Engineer: The target is a DUF5615 domain-containing protein from Hyphomonadaceae, and its site spans helices and loops.

Target sequence: MFLIDENLSWRLVRLIEQEFPDCRHLSSCGLMTARDEDVWAYAKANGFVLLSKDDDMQELVERHGAPPKLVWLKLGNVSTSQIAQVMLSRANDIRDFLQSPSGQLLVLD

Starting nanobody, numbered sequentially along the chain: QVQLQESGGGLVQAGGSLRLSCAASGSIDSDDDMGWYRQAPGKEREFVAAIDYDGDTFYADSVKGRFTISRDNAKNTVYLQMNSLKPEDTAVYYCAVMDPDTDEVSYWGQGTQVTVSS

Structure prediction before any mutation:
């Protein structure tokens, strides 16, 4: 489902798994030190949707287009639990985005 | 301010088991995550496993199903049960205390050598 960027906590996988199963964090894939381009390419090759708060990742997705799609977190300085609450409260919107054939970027703010 | 002391490393044959322990001394935040990293010769240090204060766990794919992390909050001690060991598990294993929101490591142990012979 989501490939979770290294600047987000691994706990997010567990906190959202009821609505978004099969997420993976970069640390579990051995990609903790990978460049954003390599993370993007890994997500494309393996059918992941990117979940990140990184501006450089957003720029990559806009430049290249989907796939992979990006859910981009612009929530400011919030806890992992607050990120999860936003994602779960907007689960239907996120699922609609993921199913959209034209969707490339969803901003959660 | 925090010292992490690993123990339980050593030499073991492939297919064997080891149990690592790491005791924290000093003042750690009760909300901090604890975990294990490892570094093989010539490689970068890599994540192995983490556990939060409530006992939720997270594992690297390469060890999932073989390693089990556990925690004794009363003793500020984290454990790594390593089963079905493979030669590629050979590394120095480091205990870590990590920020629960950023996963940044605040404190590292000195490391304990694990060697798995074929």
């Amino acid at each position: 489902m989501f490939l979770i960027d290294e600047n987000l906590s691994w706990r997010l996988v567990r906190l959202i798994e009821q609505e978004f199963p099969d997420c993976r964090h970069l640390s579990s894939c051995g990609l903790m030190t990978a460049r954003d381009e390599d993370v993007w390419a890994y997500a494309k090759a393996n059918g992941f949707v990117l979940l990140s708060k990184d501006d450089d990742m957003q720029e990559l997705v806009e430049r290249h287009g989907a796939p992979p799609k990006l859910v981009w977190l612009k929530l400011g300085n919030v806890s992992t639990s607050q990120i999860a609450q936003v994602m779960l409260s907007r689960a239907n919107d996120i699922r609609d985005f993921l199913q959209s054939p034209s969707g490339q970027l969803l901003v959660l703010d | 301010q925090v010292q992490l002391q690993e123990s339980g490393g050593g030499l073991v044959q492939a297919g064997g088991s080891l149990r690592l322990s790491c005791a924290a001394s000093g003042s750690i935040d009760s909300d901090d995550d604890m975990g294990w990293y490892r570094q093989a010769p010539g490689k970068e240090r890599e994540f192995v496993a983490a556990i939060d204060y409530d006992g939720d766990t997270f594992y690297a794919d390469s060890v999932k199903g073989r390693f089990t992390i556990s925690r004794d909050n009363a003793k500020n001690t984290v454990y790594l049960q390593m089963n079905s060991l493979k030669p590629e598990d050979t590394a120095v294993y480091y205990c870590a205390v990590m920020d629960p929101d950023t996963d940044e490591v605040s404190y590292w142990g000195q490391g304990t050598q694990v060697t798995v012979s074929s």

Analyst: All structures and binding effects here are computed, not measured. The nanobody's CDR1 and CDR2 meet the target helix bearing W10 and R11, CDR3 reaches target S9, S79 and T80, and the framework meets target R24, S27 and S28.

Engineer: Is the binder substitution F58V likely to hurt the interaction?

Analyst: Yes, it is predicted to. In CDR2, F58 rests against target W10, H25 and S28. The mutant cannot be placed reliably, perhaps because valine is too short to replace that ring.

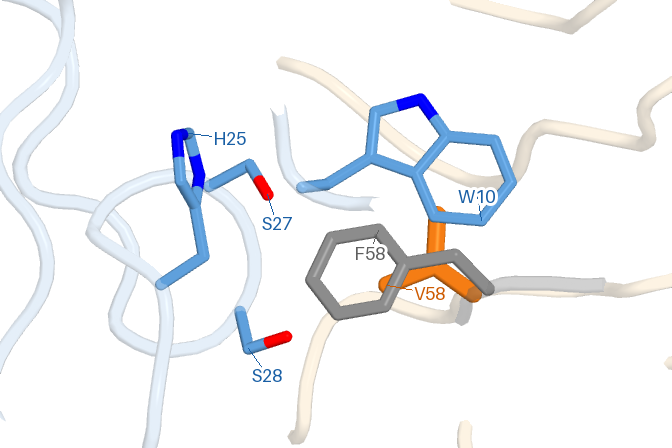
F58V, with the old side chain gray, the new one orange, and target W10, H25, S27 and S28 blue. Each close-up shows one of several predicted models, with close polar atoms joined by dashes; the description keeps to bonds found in a majority of the models.

Engineer: Is binding gained or reduced with F58N and D101S?

Analyst: Reduced, in the prediction. The ring goes, as does CDR3's D101, which lies against target S79 and hydrogen-bonds to target T80. The new arrangement is uncertain, and neither substitution can be blamed alone.

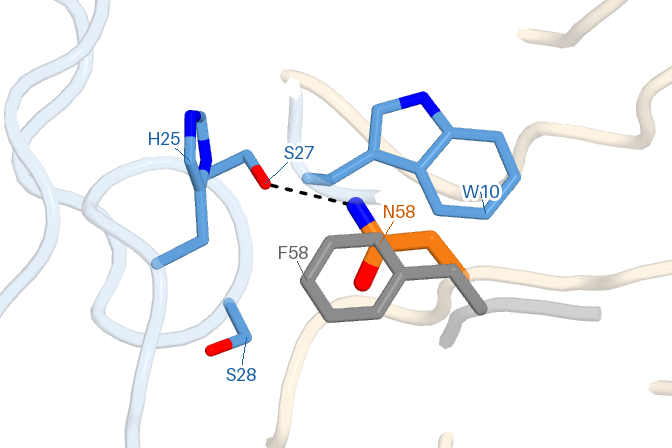
F58N beside target W10, H25, S27 and S28.

Engineer: Do A50L and P100T strengthen or weaken the complex?

Analyst: They weaken the modelled complex. CDR2's A50 touches target W10, and CDR3's P100 makes a backbone hydrogen bond to target S9. Leucine might crowd the tryptophan, or threonine loosen the loop, but no dependable structure emerges.

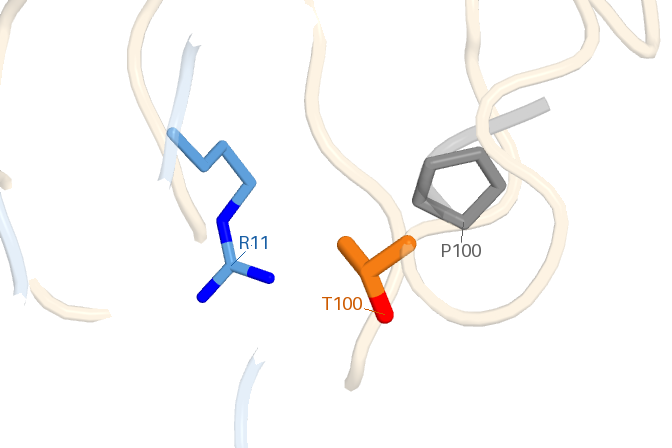
P100T beside target R11.

Engineer: Would Y59P with D101N hurt?

Analyst: Yes, predicted binding falls. CDR2's Y59 only grazes target S28, though proline could distort the binder's backbone. Asparagine removes the charge beside target T80. The mutant's contacts are unresolved, so either could matter.

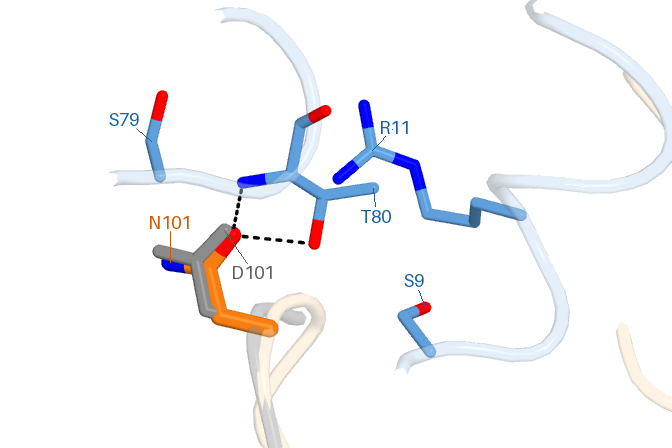
D101N beside target S9, R11, S79 and T80.

Engineer: Is binding gained or reduced with D56E and F58N?

Analyst: Gained, as modelled, making this the current lead. CDR2's D56 hardly reaches target W10, while the longer E56 lies against target W10 and R14 and forms a salt bridge with that arginine. N58 keeps contact with target W10 and hydrogen-bonds to target S27. Binder D103 also trades a hydrogen bond to target W10's backbone for one to target H25. Glutamate's reach plausibly helps, but neither substitution is isolated.

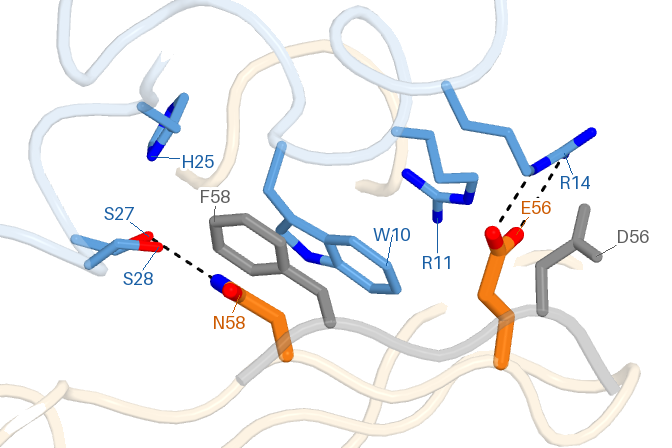
F58N and D56E beside target W10, R11, R14, H25, S27 and S28.

Engineer: Does adding T57E and Y59H strengthen or weaken that complex?

Analyst: It strengthens it in the prediction, and both join the current lead. Before and after, these CDR2 positions merely brush target W10 and S28, respectively, and binder A50 loses its contact with target W10. The contacts don't explain the gain.

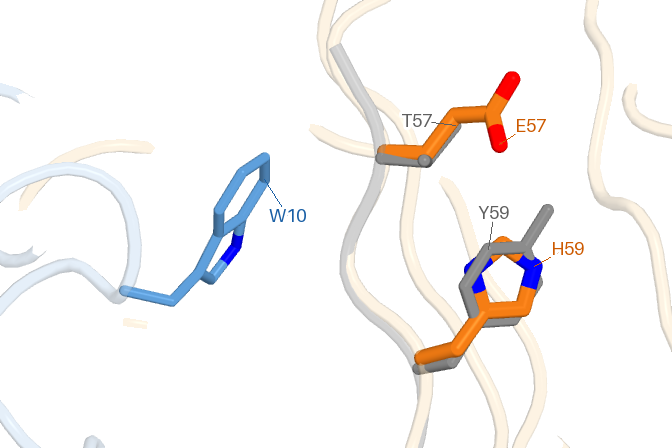
T57E and Y59H beside target W10.

Engineer: Is the reversal E57T likely to hurt?

Analyst: Yes, computed binding drops, although binder A50 regains target W10. Either residue at 57 scarcely meets that tryptophan. Glutamate itself therefore helps, possibly through longer-range attraction to the site's arginines, and it stays.

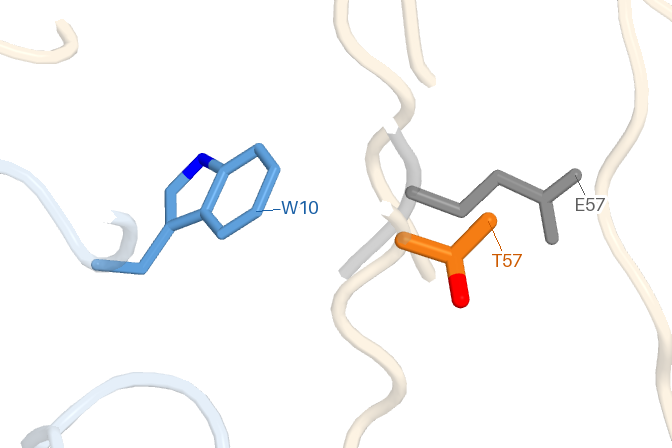
E57T beside target W10.

Engineer: Is binding gained or reduced with D52P and D101R?

Analyst: Greatly reduced, by prediction. In the current lead, CDR2's D52 touches target W10 and pairs with target R11, while D101 bonds to target T80. The mutant has no reliable placement. Losing two acids and adding a positive charge near an arginine may be responsible.

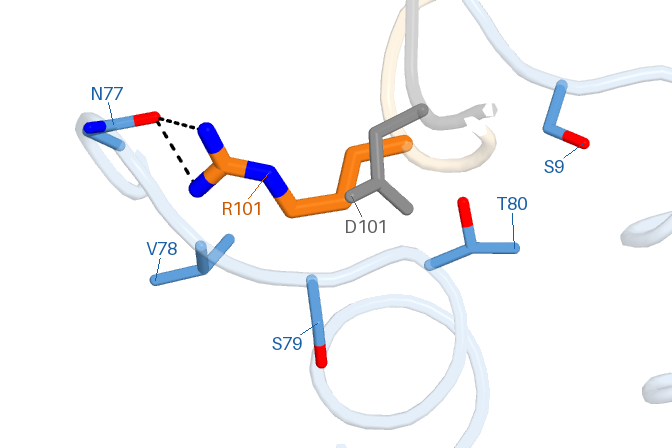
D101R beside target S9, N77, V78, S79 and T80.

Engineer: Does P100A strengthen or weaken the complex?

Analyst: It weakens the predicted complex sharply. Alanine keeps the current lead's backbone hydrogen bonds to target S9 and R11, so contacts don't account for this. Proline's rigid ring may hold CDR3 in a suitable shape.

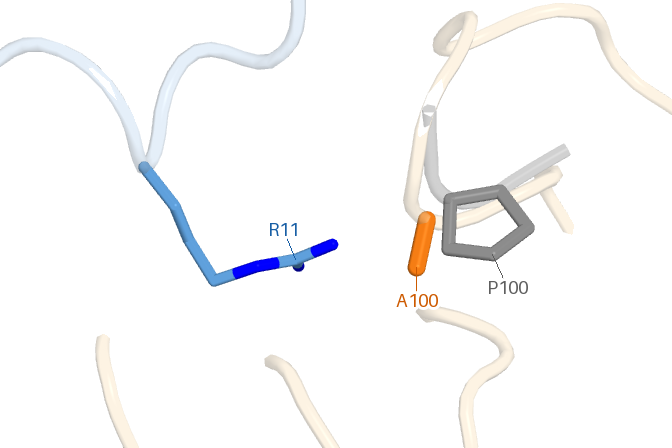
P100A beside target R11.

Engineer: Would E56K hurt the interaction?

Analyst: Yes, a large loss is expected. Lysine puts a positive charge where glutamate pairs with target R14 and rests on target W10. Repulsion is a reasonable inference, though the mutant's geometry is uncertain.

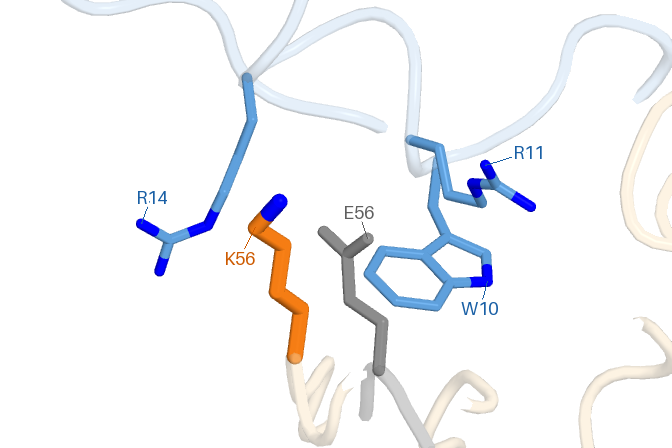
E56K beside target W10, R11 and R14.

Engineer: Is binding gained or reduced with E56M and P100F?

Analyst: Heavily reduced, as computed. Methionine cannot keep the salt bridge to target R14, and phenylalanine replaces proline's constraint with bulk near target S9 and R11. Either may contribute, and no trustworthy arrangement emerges.

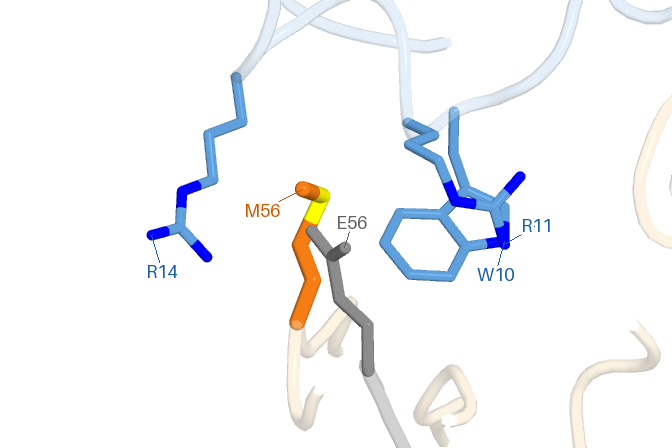
E56M beside target W10, R11 and R14.

Engineer: Does D103Y strengthen or weaken the complex?

Analyst: It weakens the modelled complex greatly. CDR3's D103 hydrogen-bonds to target H25. Tyrosine may be too large for that space, though its contacts cannot be assigned.

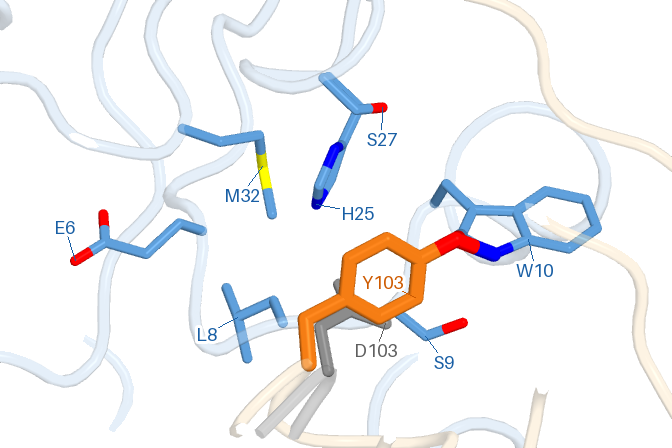
D103Y beside target E6, L8, S9, W10, H25, S27 and M32.

Engineer: Are N58V and T102Y likely to hurt?

Analyst: Yes, severely, in the prediction. Valine cannot make N58's side-chain hydrogen bond to target S27. CDR3's T102 skims target E6, N7, L8 and K53, where tyrosine might clash. The mutant's placement is unclear, and the effects cannot be separated.

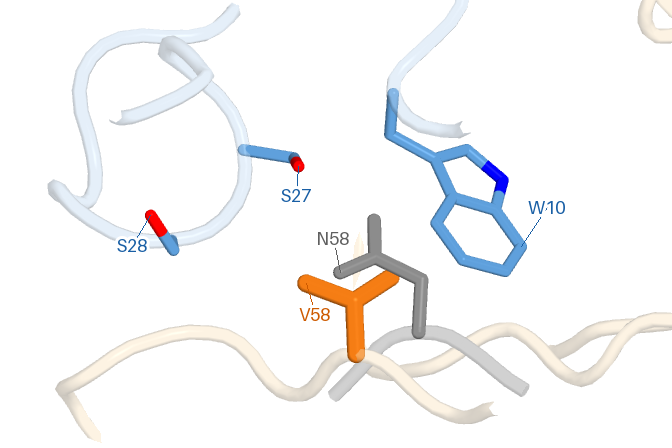
N58V beside target W10, S27 and S28.

Engineer: Is binding gained or reduced with D101Y?

Analyst: Predicted binding is much reduced. D101 lies against target S79 and hydrogen-bonds to target T80, including its backbone. A small carboxylate probably suits this junction of loop and helix better than a bulky ring, for which no convincing fit appears.

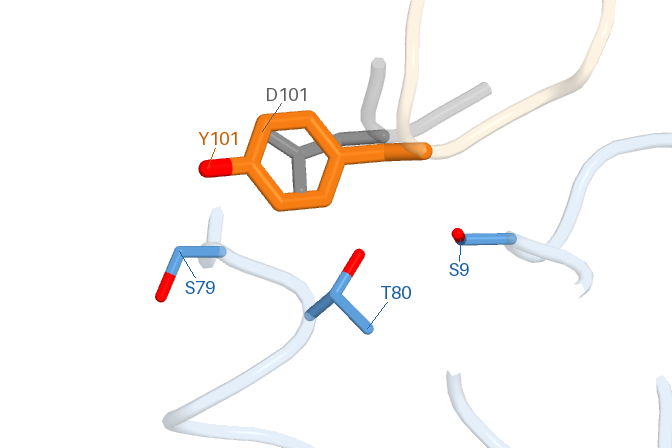
D101Y laid onto the earlier design's pose, beside target S9, S79 and T80.

Engineer: Do D33T and P100A strengthen or weaken the complex?

Analyst: They weaken it, as modelled. CDR1's D33 forms a salt bridge with target R11, whereas threonine only brushes target W10 and R11. A100 keeps its backbone bonds, binder A50 regains target W10, and binder D103 shifts from target H25 to S9. The loss is milder than with P100A alone, so D33T may partly compensate.

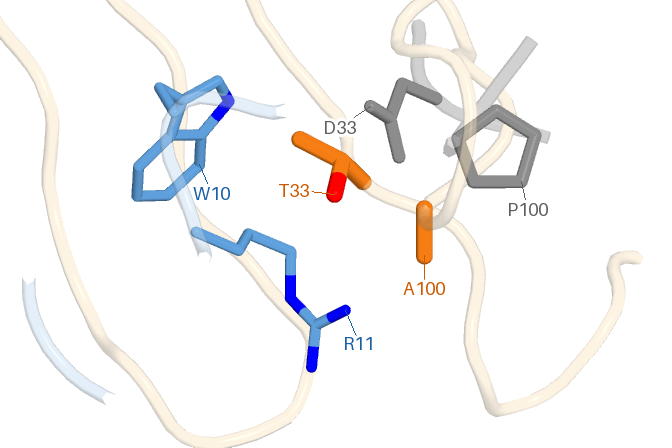
P100A and D33T beside target W10 and R11.

Engineer: Is D103N likely to hurt?

Analyst: No, it is predicted to help greatly, and it joins the current lead. Instead of bonding to target H25, N103 hydrogen-bonds to the backbone of target E6 and L8 and rests against target M32. Binder D52 stops packing against target W10. An amide can donate hydrogen bonds as well as accept them, which likely suits this loop's backbone better than aspartate does.

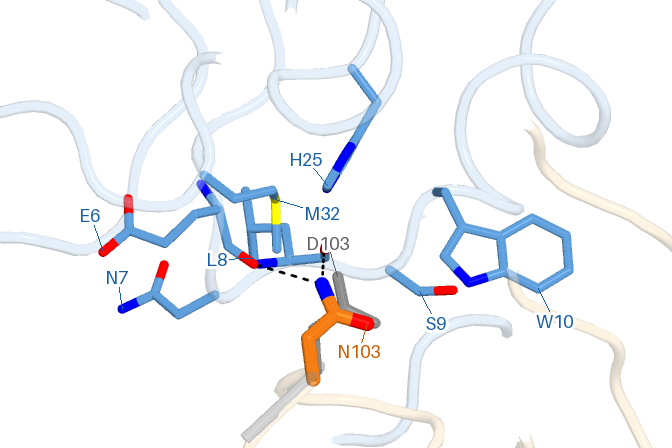
D103N beside target E6, N7, L8, S9, W10, H25 and M32.

Engineer: Which design is best overall?

Analyst: The one carrying D56E, T57E, F58N, Y59H and D103N, predicted to bind far better than the start: QVQLQESGGGLVQAGGSLRLSCAASGSIDSDDDMGWYRQAPGKEREFVAAIDYDGEENHADSVKGRFTISRDNAKNTVYLQMNSLKPEDTAVYYCAVMDPDTNEVSYWGQGTQVTVSS

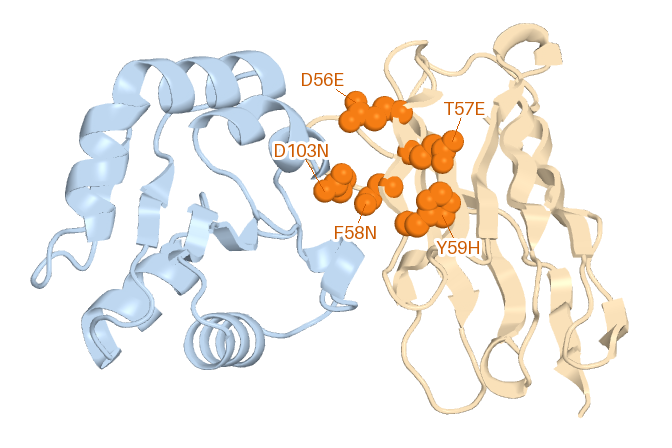
The final complex, with the target pale blue, the binder pale orange and side chains that differ from the start as orange spheres.

Engineer: What does this target want from a binder?

Analyst: The predictions favor packing around target W10 and acids facing the nearby arginines. Binder A50, E56 and N58 supply the packing. E56 pairs with target R14, D33 and D52 with target R11, and framework D61 with target R24, while framework F47 rests against target S27 and M32. Those framework positions are untested. Glutamate is also preferred over threonine at binder position 57, despite little contact.

In CDR3, they favor proline at 100, aspartate at 101 for target T80, and a small neutral amide at 103 for the target's loop backbone. They disfavor lysine at 56, valine at 58, losing proline at 100, and bulky tyrosine at 101 or 103.